The target is a fimbrial protein from Enterobacterales.

Target sequence: MLRRMVRCVGVALGLSLATDAAAAPYTTTTTITATIVASSCVGEVLTTGAEGRQAGAVGTVDFGVINPKTRSAPARTFSLRLSETVGGETGCGAFEAYGRQYPAAILTFGDEGLAQLDENGVILRHDDGSDARLRVRVSPLNAEGDFITTGGPGYVTASNTQIAYPIDFARKGLFDFQATLSQWDGVKSGLFSGALTVTVVYR

Starting nanobody, numbered sequentially along its chain: QVQLVESGGGLVQAGGSLRLSCAASGSISSLSIRGWYRQAPGKQRELVAAIFPDGYIMYADSVKGRFTLSRDNAKNTVYLQMNSLKPEDTAVYYCNVHGSRQYWGQGTQVTVSS

Every structure here is computed, and every verdict on binding is a prediction drawn from a modelled interface rather than a measurement.

## Trial 1: CDR1 and CDR2

We begin with L31→M, I33→G, F52→Y and D54→T in the nanobody, and predicted binding is greatly reduced. Originally, L31 rests against the target's Q101, I33 against P103 and I148, and F52 against I106 and A164, while D54 forms a salt bridge with R203. The variant has no reliable placement on the target, and we cannot single out one substitution as the cause.

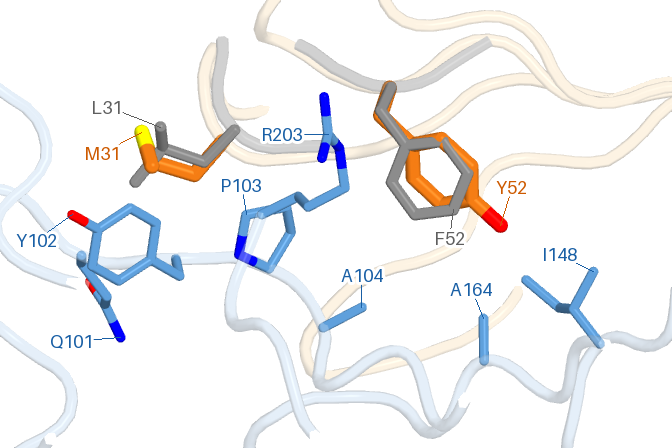
F52→Y and L31→M overlaid on the earlier pose near target Q101, P103 and A164, with old side chains gray, new ones orange and target residues blue. Each close-up shows one of several predicted models, with close polar atoms joined by dashes; the text follows the consensus of the predictions, so the two can differ.

## Trial 2: Position 53

P53→Q, in CDR2 of the starting design, is predicted to be severely damaging. The compact proline ring sits against the target's P103, whereas with glutamine no convincing complex emerges. A long polar side chain may be hard to fit here.

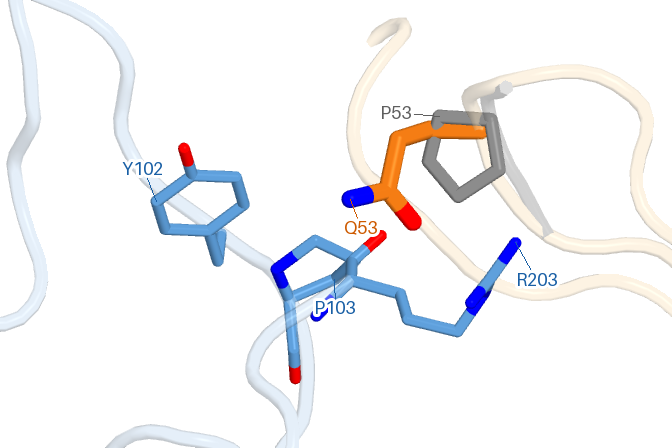
P53→Q on the earlier pose, beside target Y102, P103 and R203.

## Trial 3: Position 54

The calculation strongly disfavors D54→G, next door. Glycine removes the carboxylate that pairs with the target's R203, and the binding pose becomes uncertain. This suggests that the charge pair helps locate CDR2.

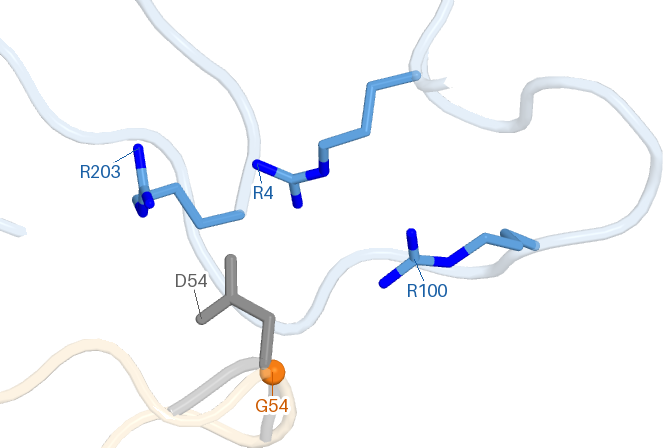
D54→G on the earlier pose, with target R100 and R203.

## Trial 4: Position 53

With P53→G, predicted binding is improved. The proline's contact with target P103 gives way to a backbone-to-backbone hydrogen bond with R203. Glycine is small and flexible and, unlike proline, has a backbone NH, so it plausibly lets the chains approach more closely.

The binder's I33 also gains target P166, and F52 gains A104, although the hydrogen bond from binder Q102 to target D146 is lost. This becomes the best design so far.

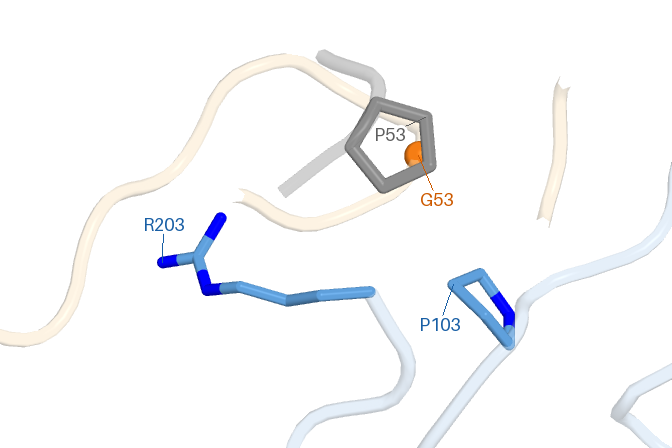
P53→G beside target P103 and R203.

## Trial 5: Position 59

Adding Y59→Q, at the end of CDR2, gives a design expected to be a stronger binder. Both side chains only graze the target's T150, so direct contact does not explain the gain. The effect may be indirect, since the binder's L47 now reaches target T149, M58 meets T150, and H98 meets I148. We carry Q59 forward with G53.

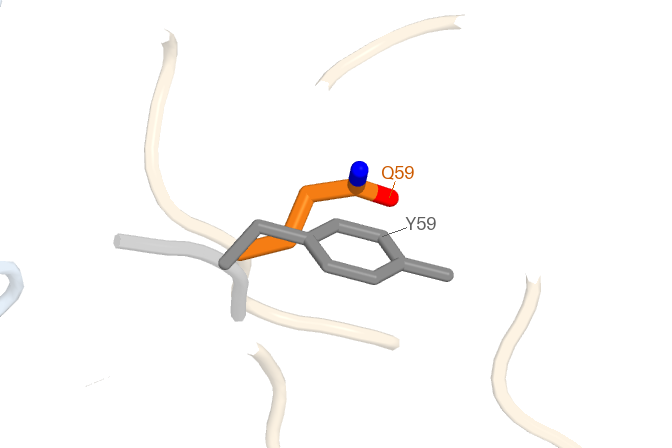
Y59→Q, with no target residue close enough to draw.

## Trial 6: Across the three loops

Predicted affinity is far lower for L31→H, F52→W, Y56→I and S100→T together. In the best design so far, L31 lies along target Q101, Y102 and P103, and F52 nestles among A104, I106, A164 and R203. Y56 leans on I106 and R203 and hydrogen-bonds to Q162, while S100 just brushes D168.

Isoleucine cannot make that hydrogen bond, and tryptophan needs more room than phenylalanine. Either could contribute, but there is no dependable pose to inspect.

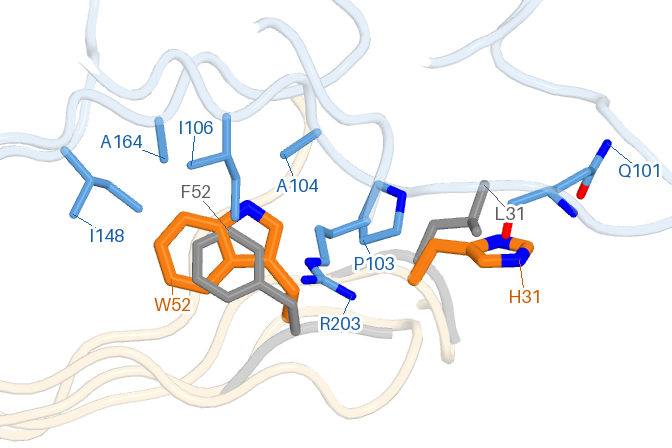
F52→W and L31→H on the earlier pose, near target Q101, P103, I106 and A164.

## Trial 7: CDR2 and CDR3

The combination F52→N, G53→Y, Y56→H and H98→F is expected to be a much weaker binder. It replaces both aromatic residues that cover the target's I106 and puts a ring where glycine approaches R203. In CDR3, it also changes the histidine touching target D146, I148 and P166. The model finds no settled complex, so the individual effects remain unknown.

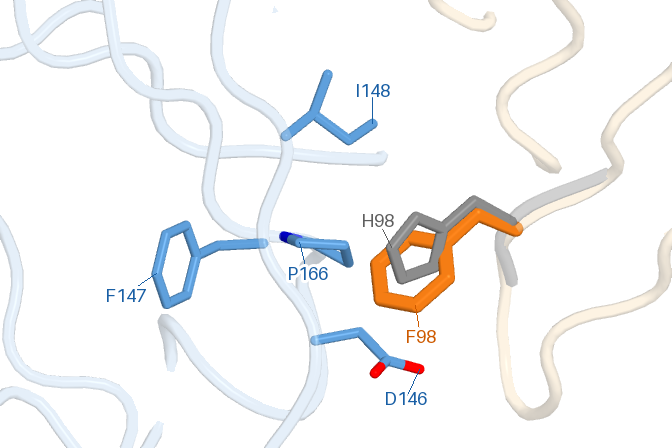
H98→F on the earlier pose, beside target D146, I148 and P166.

## Trial 8: Position 32

S32→A, in CDR1, lowers predicted affinity. Neither serine nor alanine touches the target consistently, yet the neighboring L31 loses its contact with target P103. The serine hydroxyl may help hold the loop in shape.

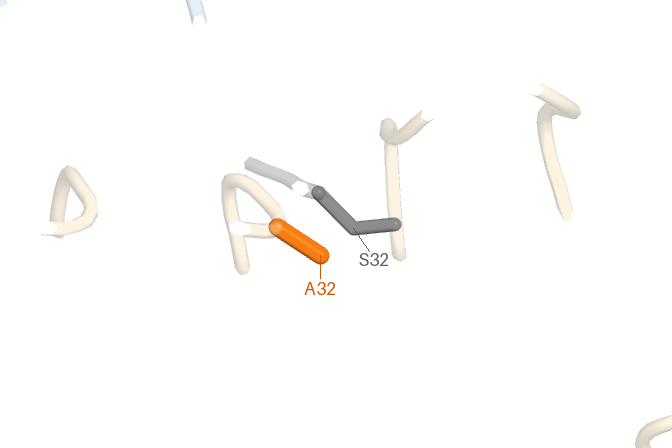
S32→A, with no target residue near enough to show.

## Trial 9: Position 98

On its own, H98→R is strongly disfavored by the calculation. The histidine ring lies against target D146, I148 and P166, and arginine trades this packing for a hydrogen bond to the D146 backbone. The binder's L31 again loses target P103. In this setting, the new bond apparently does not make up for the lost contacts.

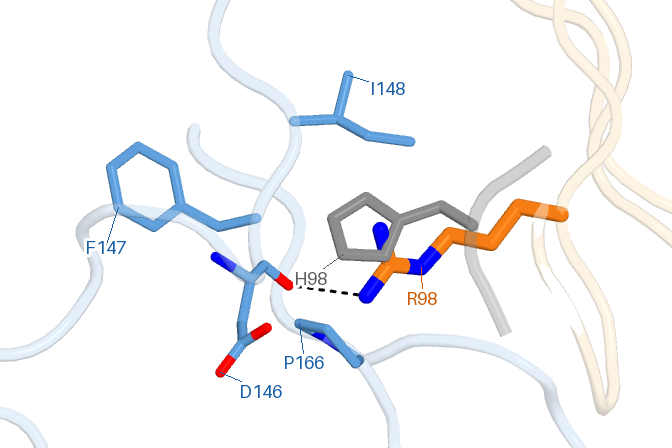
H98→R near target D146, I148 and P166.

## Trial 10: Positions 31, 55, 57 and 98

When H98→R comes with L31→N, G55→D and I57→T, predicted binding is essentially unchanged from the best design so far. R98 now touches target P166 and hydrogen-bonds to the G145 backbone. N31 keeps the leucine's contacts with Q101 and P103, loses Y102, and adds a hydrogen bond to the Q101 backbone.

CDR2 positions 55 and 57 make no lasting contact before or after. Elsewhere, binder D61 bonds to target N160, and M58 loses I148. The accompanying substitutions seem collectively to offset the arginine's cost, but the set is not kept.

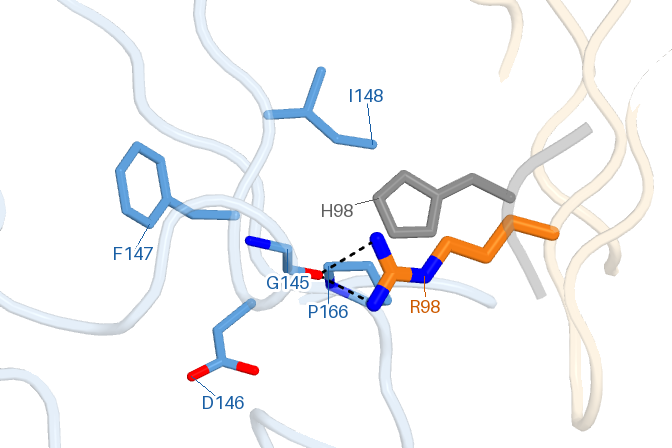
H98→R with target G145, D146, I148 and P166.

## Trial 11: Position 54

D54→W sharply reduces predicted binding. Aspartate both lies against the target's R203 and pairs with its charge, while the tryptophan variant cannot be placed with confidence. Tiny glycine and bulky tryptophan have similar outcomes, which points to the missing charge more than to size.

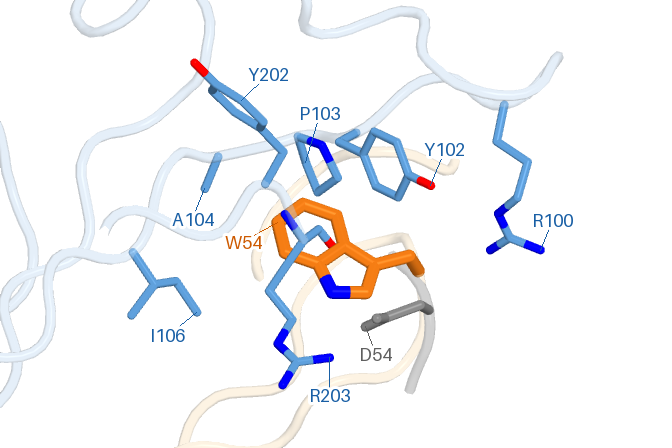
D54→W on the earlier pose, near target R100, Y102 and R203.

## Trial 12: Position 53

G53→S is predicted to be damaging. The backbone hydrogen bond to target R203 disappears, serine only skims P103 and R203, and binder L31 slips off P103. Even a small side chain seems to prevent the close approach that glycine allows.

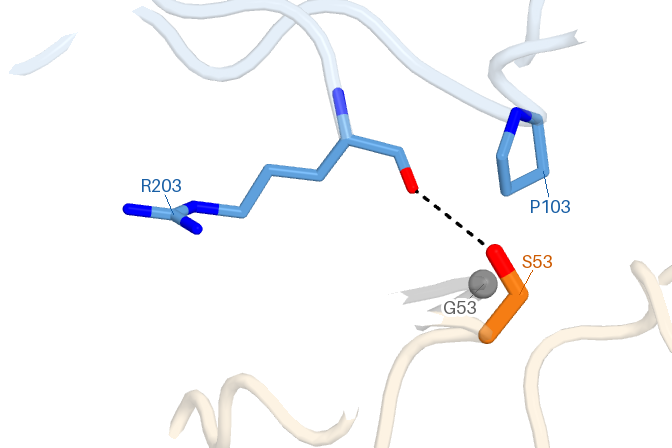
G53→S beside target P103 and R203.

## Trial 13: Aromatic side chains

Next come F52→W, G53→W, S100→Y and Q102→Y, and predicted affinity is much lower. W52 exchanges target A104 for I148 and hydrogen-bonds to the R203 backbone, while W53 gives up glycine's backbone bond and rests on Y102 and P103. In CDR3, Y100 grazes target Q101 instead of D168. Y102 leans on P166, replacing a glutamine hydrogen bond to D146 that has reappeared in the best design so far.

The whole pose shifts, separating binder L31 from target P103, D61 from S159, and H98 from P166. The added bulk appears to win local contacts at the expense of overall fit.

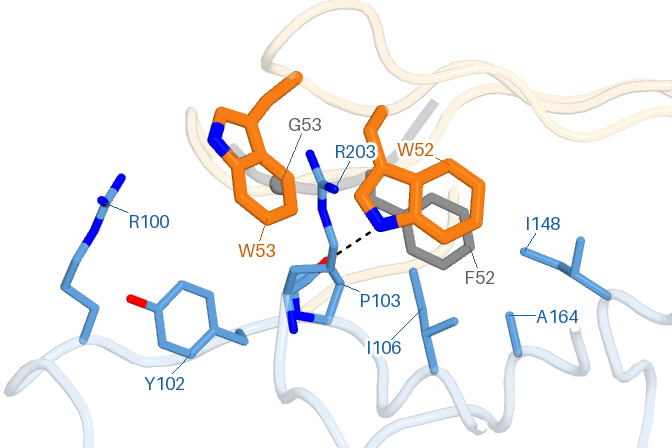
F52→W and G53→W among target Y102, P103, I106, I148 and R203.

## Trial 14: Positions 52, 53, 56 and 99

F52→Y, G53→A, Y56→F and G99→N are jointly predicted to be very damaging. They add a hydroxyl near target A104 and A164, add a methyl group beside the backbone bond to R203, and remove the hydroxyl suited to bonding with Q162. G99, in CDR3, has no regular target contact to lose. These are modest chemical changes, yet no credible pose remains to tell us which matters.

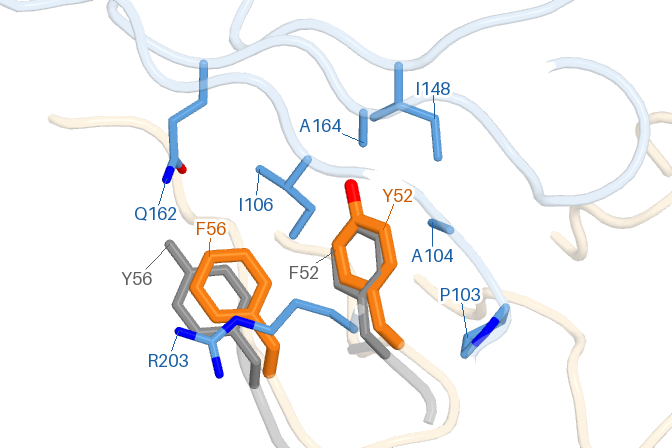
F52→Y and Y56→F on the earlier pose, near target A104, I106, Q162 and A164.

## Trial 15: Positions 55, 57, 59 and 98

Together, G55→D, I57→T, Q59→N and H98→R are predicted to be advantageous. D55 and T57 stay clear of the target, and N59, like glutamine, only brushes T150. R98 retains P166 but gives up D146 and I148. The binder's D54 switches its salt bridge from target R203 to R100, while L47 loses T149 and M58 loses I148.

These contacts do not readily explain the gain. Compared with trial 10, this design keeps L31 and has N59, so the arginine's value seems to depend on its company. All four substitutions enter the best design so far.

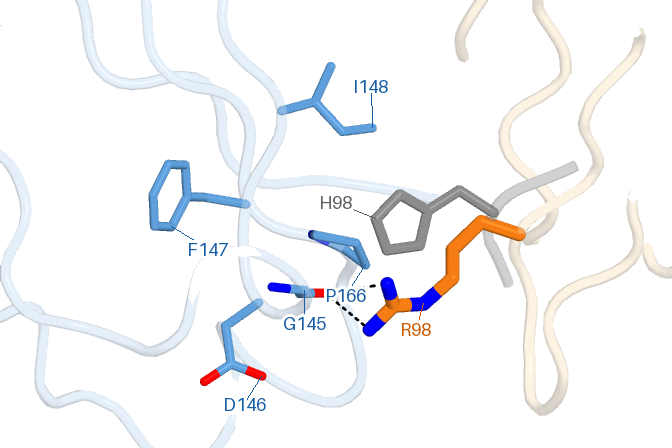
H98→R alongside target G145, D146, I148 and P166.

## Trial 16: Position 58

Predicted binding falls steeply with M58→H, in CDR2. Methionine spreads across target I106, T149, T150, Q162 and A164, whereas the histidine variant has no well-defined pose. A rigid polar ring probably cannot follow this surface as a flexible, nonpolar chain does.

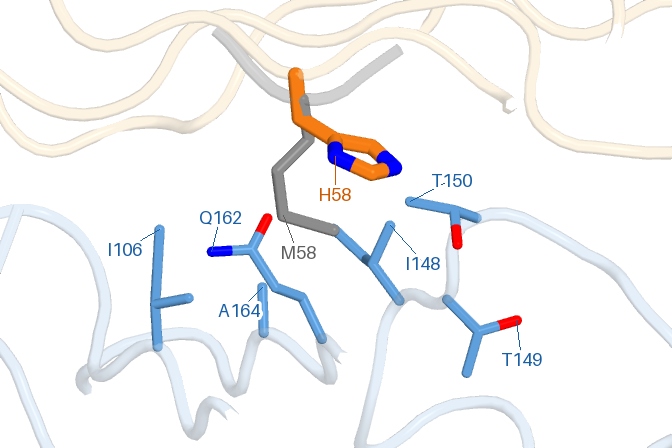
M58→H on the earlier pose, among target I106, T149, T150, Q162 and A164.

## Trial 17: Position 54

D54→Y is expected to make a far weaker binder. Tyrosine cannot supply the salt bridge, now made with target R100, and the placement is again unreliable. Whichever arginine is the partner, a negative charge appears important.

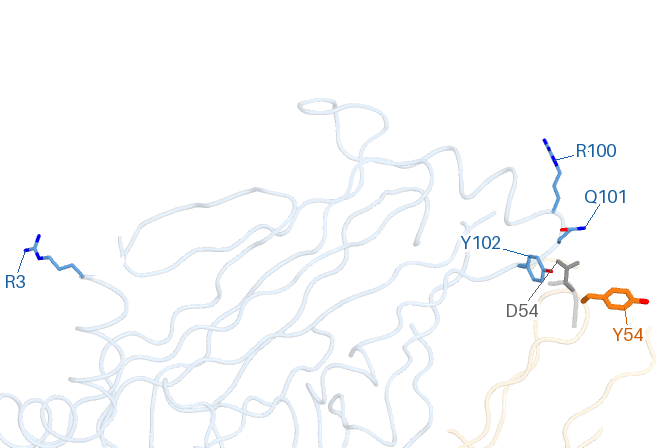
D54→Y near target R3, R100, Q101 and Y102.

## Trial 18: Position 31

The calculation heavily disfavors L31→F, in CDR1. Leucine fits along target Q101, Y102 and P103, but phenylalanine holds no steady contact. CDR2 is affected too: F52 exchanges target R203 for I148, G53 loses its backbone bond, and D54 loses its salt bridge. The larger ring may unseat both loops.

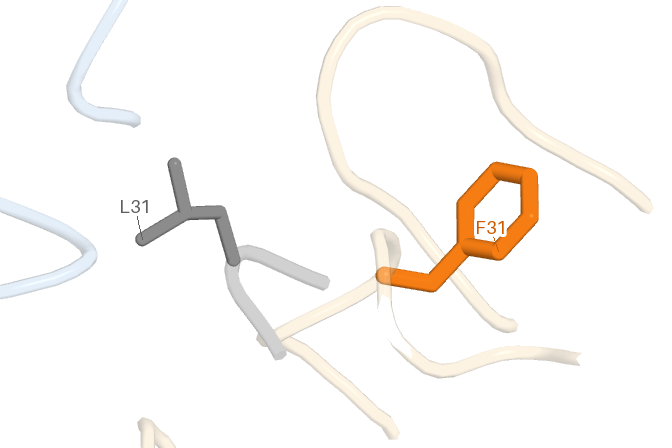
L31→F, with the old binder overlaid on the new pose and no target residue close enough to draw.

## What the target wants

The best design overall comes from trial 15 and carries P53→G, G55→D, I57→T, Y59→N and H98→R. Its modelled interface is confident, and its predicted binding is much better than the starting nanobody's.

Final sequence: QVQLVESGGGLVQAGGSLRLSCAASGSISSLSIRGWYRQAPGKQRELVAAIFGDDYTMNADSVKGRFTLSRDNAKNTVYLQMNSLKPEDTAVYYCNVRGSRQYWGQGTQVTVSS

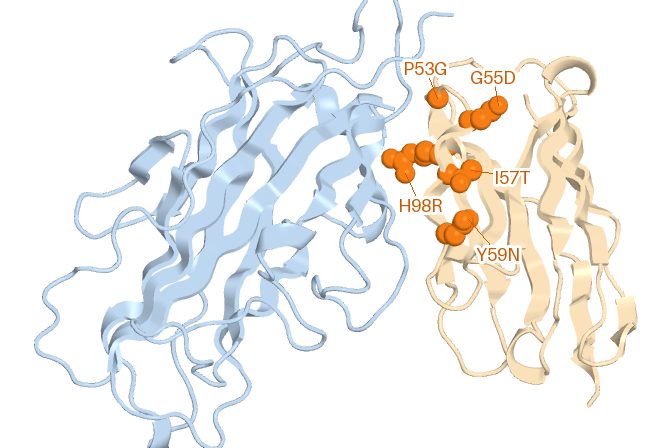
The final complex, with the target pale blue, the binder pale orange and side chains that differ from the start as orange spheres.

The predictions favor an interface centered on CDR2. They want glycine at 53, whose backbone meets target R203, and an acidic residue at 54, within reach of R100 or R203. Flexible, nonpolar M58 suits the surface around target I106, T150 and A164. Aromatic F52 and Y56 cover I106, with Y56 also bonding to Q162, though neither is tested alone.

Around this core, the predictions favor leucine at 31 against target Q101 to P103, supported by serine at 32. The binder's I33 and framework L47 provide nonpolar contact with target I148. A small amide at 59 fits the favored designs, and arginine at 98, against P166, is favored only alongside D55, T57 and N59.

The calculations argue against side chains at 53, neutral residues at 54, histidine at 58, phenylalanine at 31, and changing several core CDR2 contacts at once.